The target is 30S ribosomal protein S30 from unclassified Gammaproteobacteria.

Target sequence: MLIAIQSRGFSLTPALRAYVQNRLGFTLTRGADRVRRIDVRLSDVNGPRGGDDKRCLIVVKLQGLANVVIEDTQSDLYTAIDRAAARAGRTLKRRLTLLTTVRRSNSVPHVDQGAAGL

Starting nanobody binder: QVKLQESGGGLVQPGGSLRLSCASSVPLSRLRVMGWYRQAPGKQRELVAGIFLDGDAFYADSVKGRFTISRDDAKNTVFLQMNSLTTEDTAVYYCNALLKGSLDPEPYWGQGTQVTVSS

Folding the sequences together gives this model.
Amino acid sequence: MLIAIQSRGFSLTPALRAYVQNRLGFTLTRGADRVRRIDVRLSDVNGPRGGDDKRCLIVVKLQGLANVVIEDTQSDLYTAIDRAAARAGRTLKRRLTLLTTVRRSNSVPHVDQGAAGL
Amino acid sequence: QVKLQESGGGLVQPGGSLRLSCASSVPLSRLRVMGWYRQAPGKQRELVAGIFLDGDAFYADSVKGRFTISRDDAKNTVFLQMNSLTTEDTAVYYCNALLKGSLDPEPYWGQGTQVTVSS
Repeated sequence: MLIAIQSRGFSLTPALRAYVQNRLGFTLTRGADRVRRIDVRLSDVNGPRGGDDKRCLIVVKLQGLANVVIEDTQSDLYTAIDRAAARAGRTLKRRLTLLTTVRRSNSVPHVDQGAAGL
Repeated sequence: QVKLQESGGGLVQPGGSLRLSCASSVPLSRLRVMGWYRQAPGKQRELVAGIFLDGDAFYADSVKGRFTISRDDAKNTVFLQMNSLTTEDTAVYYCNALLKGSLDPEPYWGQGTQVTVSS
């Protein structure tokens, strides 16, 4: 599992690291041969007293495709992680589904070797 | 303070099944994640399975398809159903949990329950 985690403004404890790895490892790397690496940046954004100041940035680096970049900010860091991971998973699934979709048409000018369906 | 109590370990033959339980002294709604770890003699403690508050589960590769984690909020209990056991599954199994409301909490651990797979 290639998940790199960085934090700014607080400690990356073993429990926090495990939480991120387990939350992301299930949804982002399963069945996808195009995912090269996942970078996670956790920060305490300098805001006023209280409020939504815990940020989770997830960058999914894909082979041959533009990165998936998701950012979520909440008052609770674990909530920011949960929401960012869910959004990244949906975006990744959508992009991989588009790659496997093949249109059957003789108007295509090349020899196509695309996959049918999903 | 969270107290975790494992039960359901024992001796079983290869190919057999066991179901472990981890009872929590607090409602499961107060725990962000609960998990099962195991430690065989002479080895490091390793993740087996876990379940988040929202019900999403995750598994170590060595147990995928054989083990199932589940939760019963009414009983404040998490279960680990272990099927198709092999001698490689012999270990002390520990439950742990991460309490909500802390940015950097240490997990709470149970005392462990022995699982022995032997013919």

All structures and binding outcomes described here come from computation, not from measurement.

## Trial 1: F52Q

The substitution F52Q put a polar amide in place of an aromatic ring in the binder's CDR2 loop (numbering is sequential, not by an antibody scheme). F52 had rested against target residues Y19, N22 and R23. Given F52Q, the binder was predicted to bind far worse, and the starting design was kept.

The variant could not be placed reliably on the target, so its contacts were unknown. A phenyl ring offers a broad, flat surface to a tyrosine and to the hydrocarbon stem of an arginine, and flexible glutamine probably could not replace that packing.

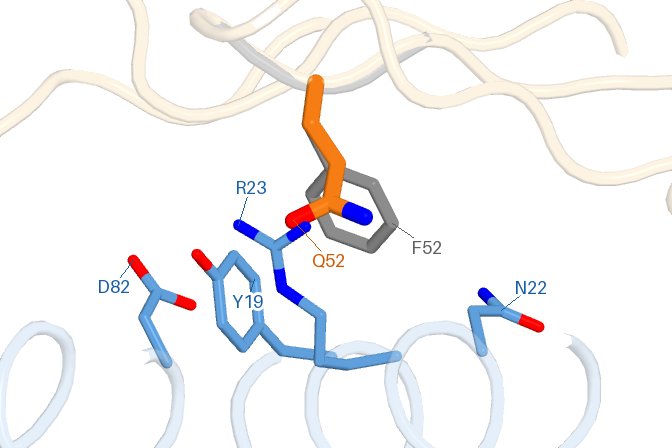
F52Q is overlaid on the earlier pose, with the old side chain in gray, the new one in orange and target residues Y19, N22, R23 and D82 in blue. In every panel, a dashed line is a polar contact in that particular model; the description keeps to bonds found in a majority of the models.

## Trial 2: D104N

In the binder's CDR3, D104N removed a negative charge while keeping nearly the same shape. D104 had only grazed target residues S11, T13 and L16. The D104N variant gained predicted affinity and became the best design so far.

N104 settled against the target's T13. A carboxylate is costly to pull away from water without a positive partner, so the neutral amide may have sat more comfortably beside these uncharged residues.

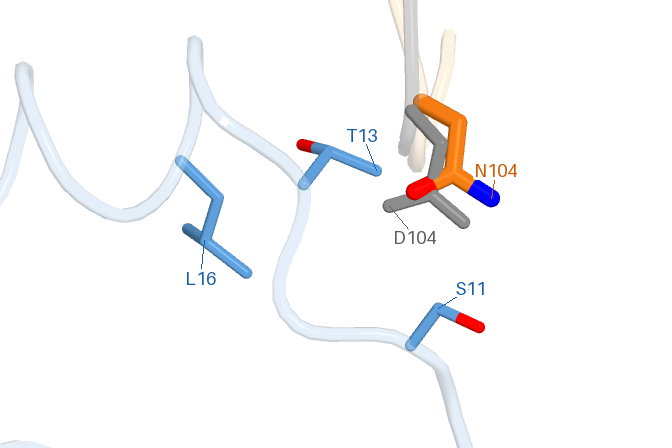
D104N is shown with target residues S11, T13 and L16.

## Trial 3: A57T and P105A

This trial combined A57T in CDR2 with P105A in CDR3. A57 had brushed the target's F26, while P105 had lain against its Y78. As a result of the pair, computed affinity rose, and both substitutions were carried forward alongside D104N.

T57 still made only a glancing contact with F26. A105 lightly touched the target's A15 in place of Y78, and binder N104 no longer packed against target T13. These contacts did not explain the gain. Removing proline's backbone constraint may have let CDR3 relax, but this trial alone could not separate the two substitutions.

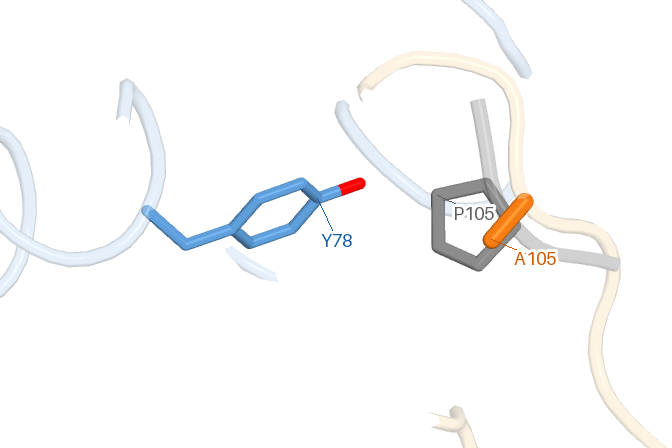
P105A is shown with target residue Y78.

## Trial 4: F52S and L103W

F52S shrank one binder side chain, and L103W enlarged another. F52 had contacted the target's Y19, N22 and R23, and L103 in CDR3 had nestled against its F10 and L77. With these changes, the modelled hold on the target was far looser, and neither was kept.

No dependable bound structure emerged. Serine covers little of the space a phenyl ring fills, so the loss of F52 could have been enough, as in trial 1. Tryptophan might also have crowded the site at position 103, but its own effect was unknown.

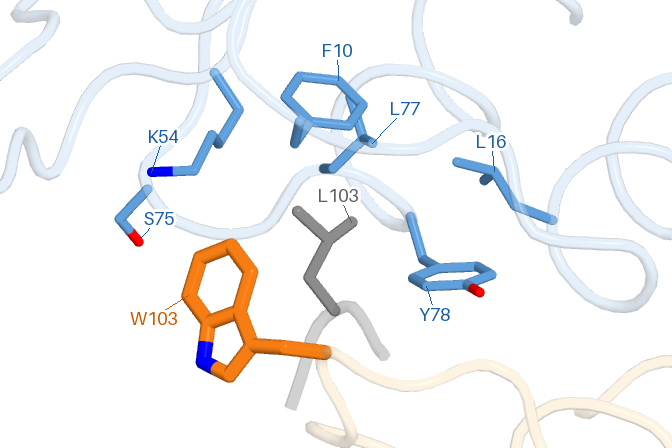
L103W is overlaid on the earlier pose, near target residues including F10, K54, L77 and Y78.

## Trial 5: F52L and L98I

Both F52L and L98I kept the binder's side chains hydrophobic while altering their shape. F52 had sat against target Y19, N22 and R23, and L98 in CDR3 against target Y78. With this pair, the binder was expected to bind far worse, so the trial 3 design remained the best so far.

The prediction did not settle on a binding arrangement. Hydrophobicity alone was apparently insufficient at one or both positions: leucine lacks phenylalanine's flat face, and isoleucine branches closer to the backbone than leucine does.

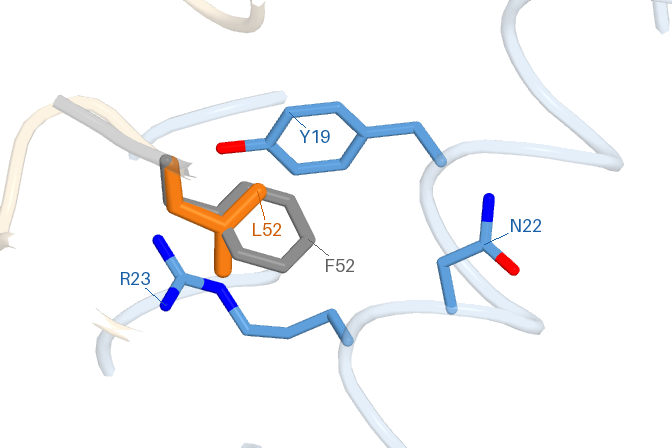
F52L is overlaid on the earlier pose, with target residues Y19, N22 and R23.

## Trial 6: R32K and D56R

R32K preserved a positive charge in CDR1, and D56R reversed a charge in CDR2. R32 had formed a salt bridge with target D76 and leaned on Y78, while D56 had paired with target R23 and contacted F26. The double variant lost a great deal of predicted affinity and was set aside.

Its position on the target was too uncertain to assign contacts. An arginine at 56 could have repelled R23, and lysine at 32 may have lacked the reach and flat guanidinium group that suited D76 and Y78. Either or both could have been responsible.

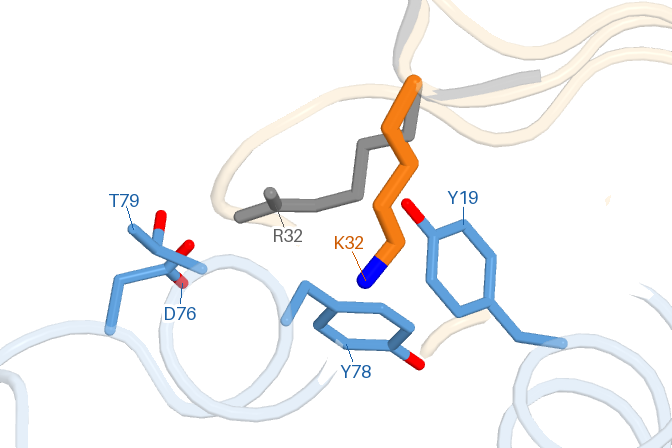
R32K is overlaid on the earlier pose, with target residues Y19, D76, Y78 and T79.

## Trial 7: R32M

R32M placed a long, uncharged side chain where the binder's arginine had engaged target D76 and Y78. As a result of R32M, much of the computed affinity was lost, and arginine was retained.

M32 packed against the target's Y19 and Y78, and binder L103 picked up a contact with target K54, but the salt bridge to D76 was gone. The added packing apparently could not make up for that charge pair. Touching more residues did not translate into stronger predicted binding.

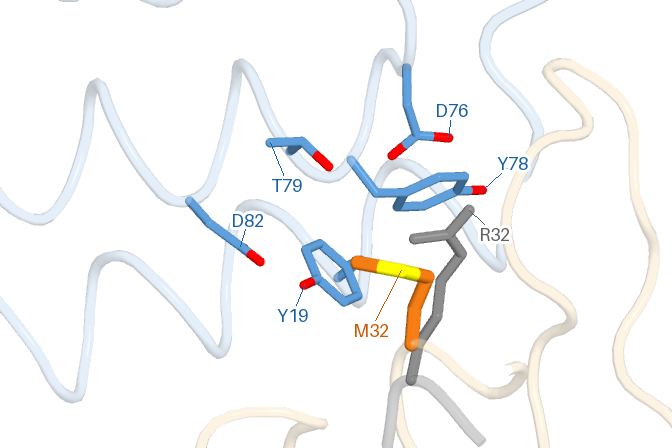
R32M is shown with target residues including Y19, D76 and Y78.

## Trial 8: D56L

D56L exchanged an acidic binder residue for a hydrophobic one of similar shape. D56 had made a salt bridge to the target's R23 and lain against its F26. The change left the modelled hold about as tight as before, and it was not adopted.

L56 kept the F26 contact and gave up the salt bridge. That bridge may have been dispensable because the binder's D54 also paired with R23, or leucine's fit against F26 may have offset its loss. Compared with trial 7, this suggested that salt bridges in one interface can differ greatly in value.

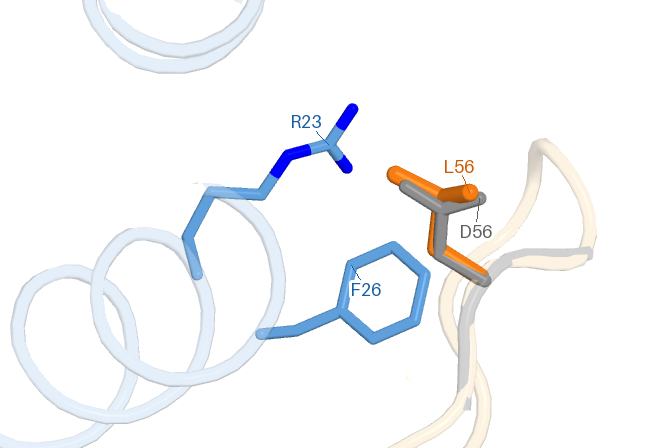
D56L is shown with target residues R23 and F26.

## Trial 9: T57A

T57A restored the binder's original alanine at a position where threonine had only skimmed target F26. Given T57A, the binder was predicted to bind about as well as before, and T57 stayed in the best design so far.

A57 touched F26 just as lightly. Because this variant retained P105A while undoing A57T, it pointed to P105A as the likely source of the gain in trial 3.

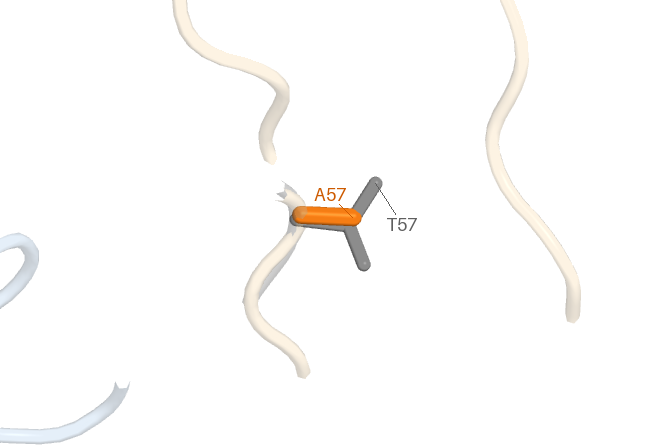
T57A is shown with no target residue close enough to be drawn.

## Trial 10: V33P

V33P introduced a proline into CDR1, where valine had packed against the target's Y19. The V33P variant suffered a large drop in predicted affinity and was discarded.

No trustworthy complex was obtained. Proline restricts the backbone and lacks an amide hydrogen, so it may have distorted this stretch, disturbing both the Y19 contact and the placement of the binder's neighbouring R32.

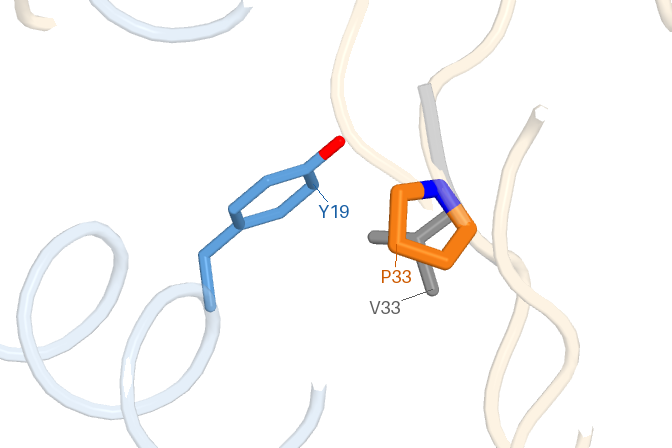
V33P is overlaid on the earlier pose, with target residue Y19.

## Trial 11: S102P and L103I

S102P and L103I altered adjacent CDR3 residues. S102 had made no consistent contact with the target, while L103 had rested on target F10 and L77. As a result of the two substitutions, predicted affinity was gained, and this variant became the best design so far.

P102 lightly touched target Y78. I103 kept the F10 and L77 contacts, added packing against target K54, and formed a backbone hydrogen bond to Y78. Proline and a beta-branched residue both limit backbone motion, so together they may have held the loop in a shape suited to that bond. Neither was tested alone.

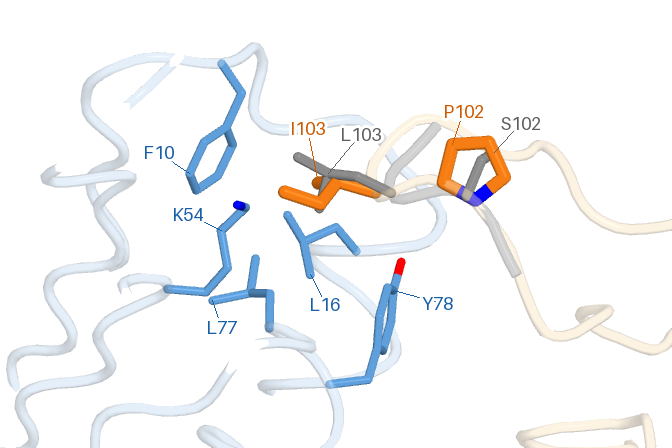
S102P and L103I are shown with target residues F10, L16, K54, L77 and Y78.

## Trial 12: I103T

I103T kept the beta branch in a smaller, more polar side chain. The binder's I103 had contacted target F10, K54 and L77, with its backbone hydrogen-bonded to Y78. After this change, the computed hold was neither clearly tighter nor looser, and I103 was retained.

T103 lost the K54 contact but preserved the rest, including the hydrogen bond. Packing against K54 therefore seemed to matter little, and backbone placement may have counted for more than side-chain bulk.

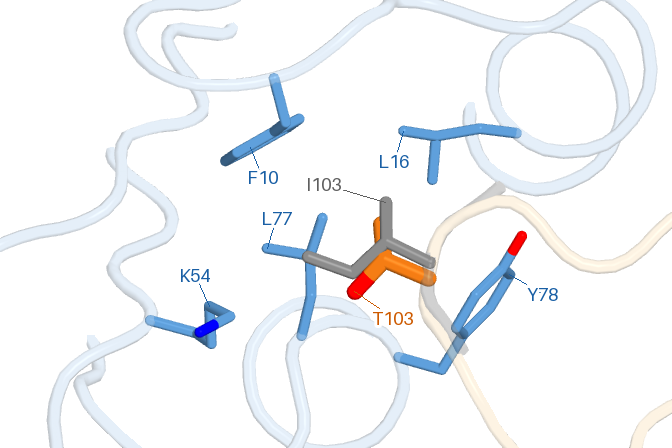
I103T is shown with target residues F10, L16, K54, L77 and Y78.

## Trial 13: F58P and G101I

F58P in CDR2 came with G101I in CDR3. F58 had lain against the target's N22, and G101 had been in faint contact with its D76. Given both, the binder was expected to bind far worse, and the pair was dropped.

The variant had no well-defined placement on the target. Proline removed an aromatic contact and could have strained the backbone, while isoleucine might not have fitted the space or backbone angles available to glycine. Their effects could not be separated.

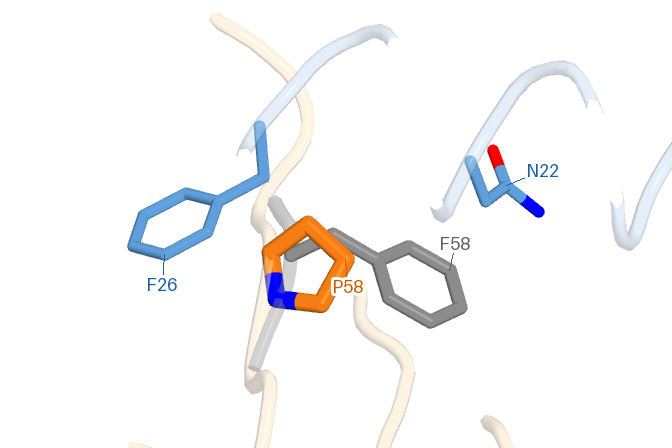
F58P is overlaid on the earlier pose, with target residues N22 and F26.

## Trial 14: F52E and F58A

F52E and F58A replaced two aromatic rings in the binder's CDR2. Both had touched target N22, and F52 had also met Y19 and R23. This variant lost much of its modelled affinity and was not carried forward.

Its contacts could not be determined. Removing both rings probably stripped away much of the packing against the target helix, and any attraction between glutamate and R23 was apparently too little to compensate.

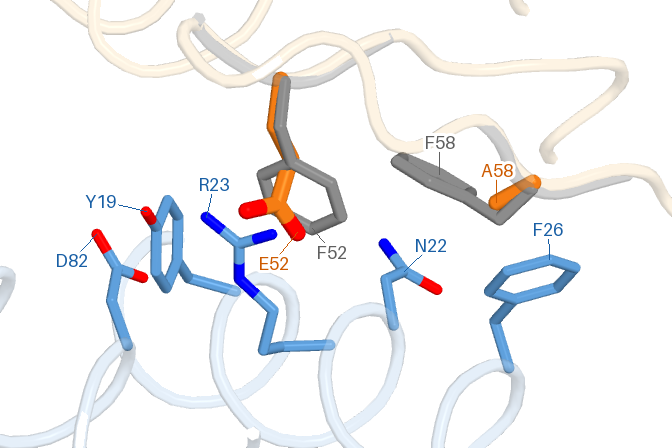
F52E and F58A are overlaid on the earlier pose, near target residues including Y19, N22, R23 and F26.

## Trial 15: D54S and L98D

D54S took a negative charge out of CDR2, and L98D added one to CDR3. D54 had formed a salt bridge with target R23, and L98 had packed against target Y78. As a result of these substitutions, predicted affinity fell steeply, and the best design so far was unchanged.

No reliable binding geometry was found. Serine could not supply the charge pair, and aspartate at 98 would probably have been costly to bury beside an aromatic ring. The share due to each remained unknown.

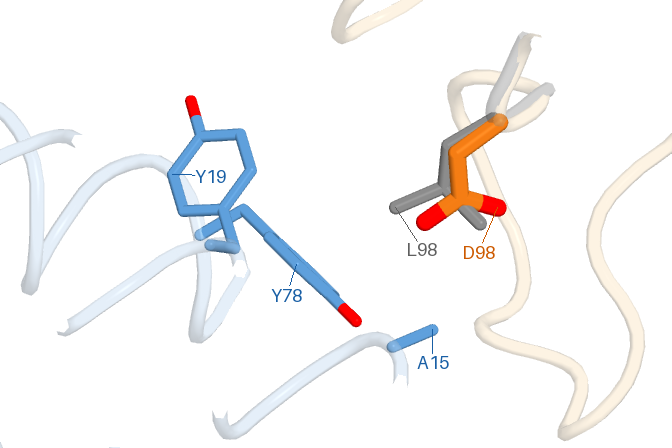
L98D is overlaid on the earlier pose, with target residues A15, Y19 and Y78.

## Trial 16: F52Q and D56W

F52Q and D56W removed an aromatic ring at one CDR2 position and introduced one at another. F52 had contacted target Y19, N22 and R23, and D56 had paired with R23. With these changes, the predicted hold was far looser, and neither was kept.

The bound arrangement was again uncertain. F52Q alone had been enough for a large loss in trial 1, and a tryptophan nearby apparently could not stand in for the missing ring.

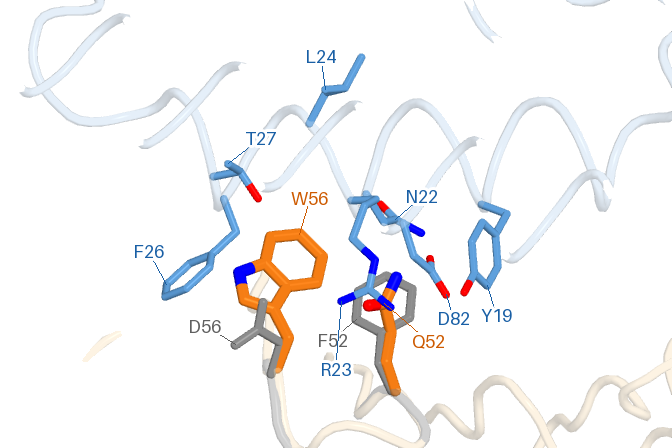
F52Q and D56W are overlaid on the earlier pose, near target residues including Y19, N22, R23 and F26.

## The resulting design and the target's preferences

The best design overall came from trial 11. It carried A57T, S102P, L103I, D104N and P105A, and was predicted to bind far better than the starting design, with a confidently modelled interface.

Final binder sequence: QVKLQESGGGLVQPGGSLRLSCASSVPLSRLRVMGWYRQAPGKQRELVAGIFLDGDTFYADSVKGRFTISRDDAKNTVFLQMNSLTTEDTAVYYCNALLKGPINAEPYWGQGTQVTVSS

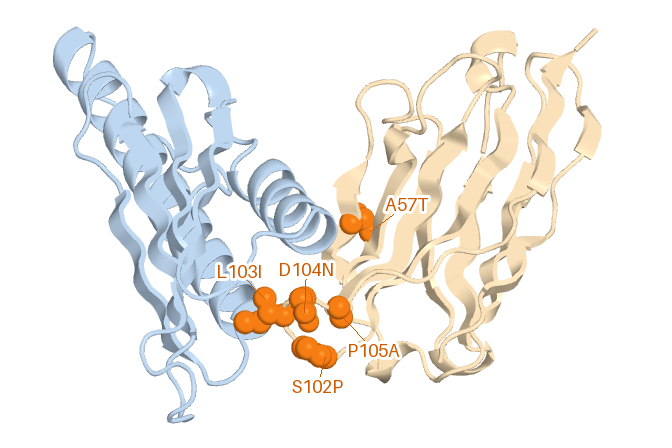
The whole final complex is shown with the target in pale blue, the binder in pale orange and the side chains that differ from the start as orange spheres.

Along the target's helix, the predictions favored an aromatic ring at binder position 52, lying against target Y19, N22 and R23. Every variant without F52 fared far worse, although only F52Q was tested alone. Around it, binder V33 met target Y19, F58 met N22, P107 met A15, and acidic D54 paired with R23. The individual importance of D54, F58 and P107 was not isolated. Position 56 accepted aspartate or leucine, and position 57 alanine or threonine.

At the target's D76, L77 and Y78, the predictions favored arginine at binder position 32 for its salt bridge and, less certainly, leucine at 98 against Y78. The gains came from tuning CDR3: neutral asparagine at 104, alanine at 105, and proline at 102 together with isoleucine or threonine at 103, which packed against target F10 and L77 and made a backbone hydrogen bond to Y78.

The predictions argued against replacing F52, removing the charge at 32 or placing proline at 33. On the weaker evidence of paired substitutions, they also discouraged lysine at 32, serine at 54, arginine at 56, proline at 58, isoleucine or aspartate at 98, and a bulky residue at 101.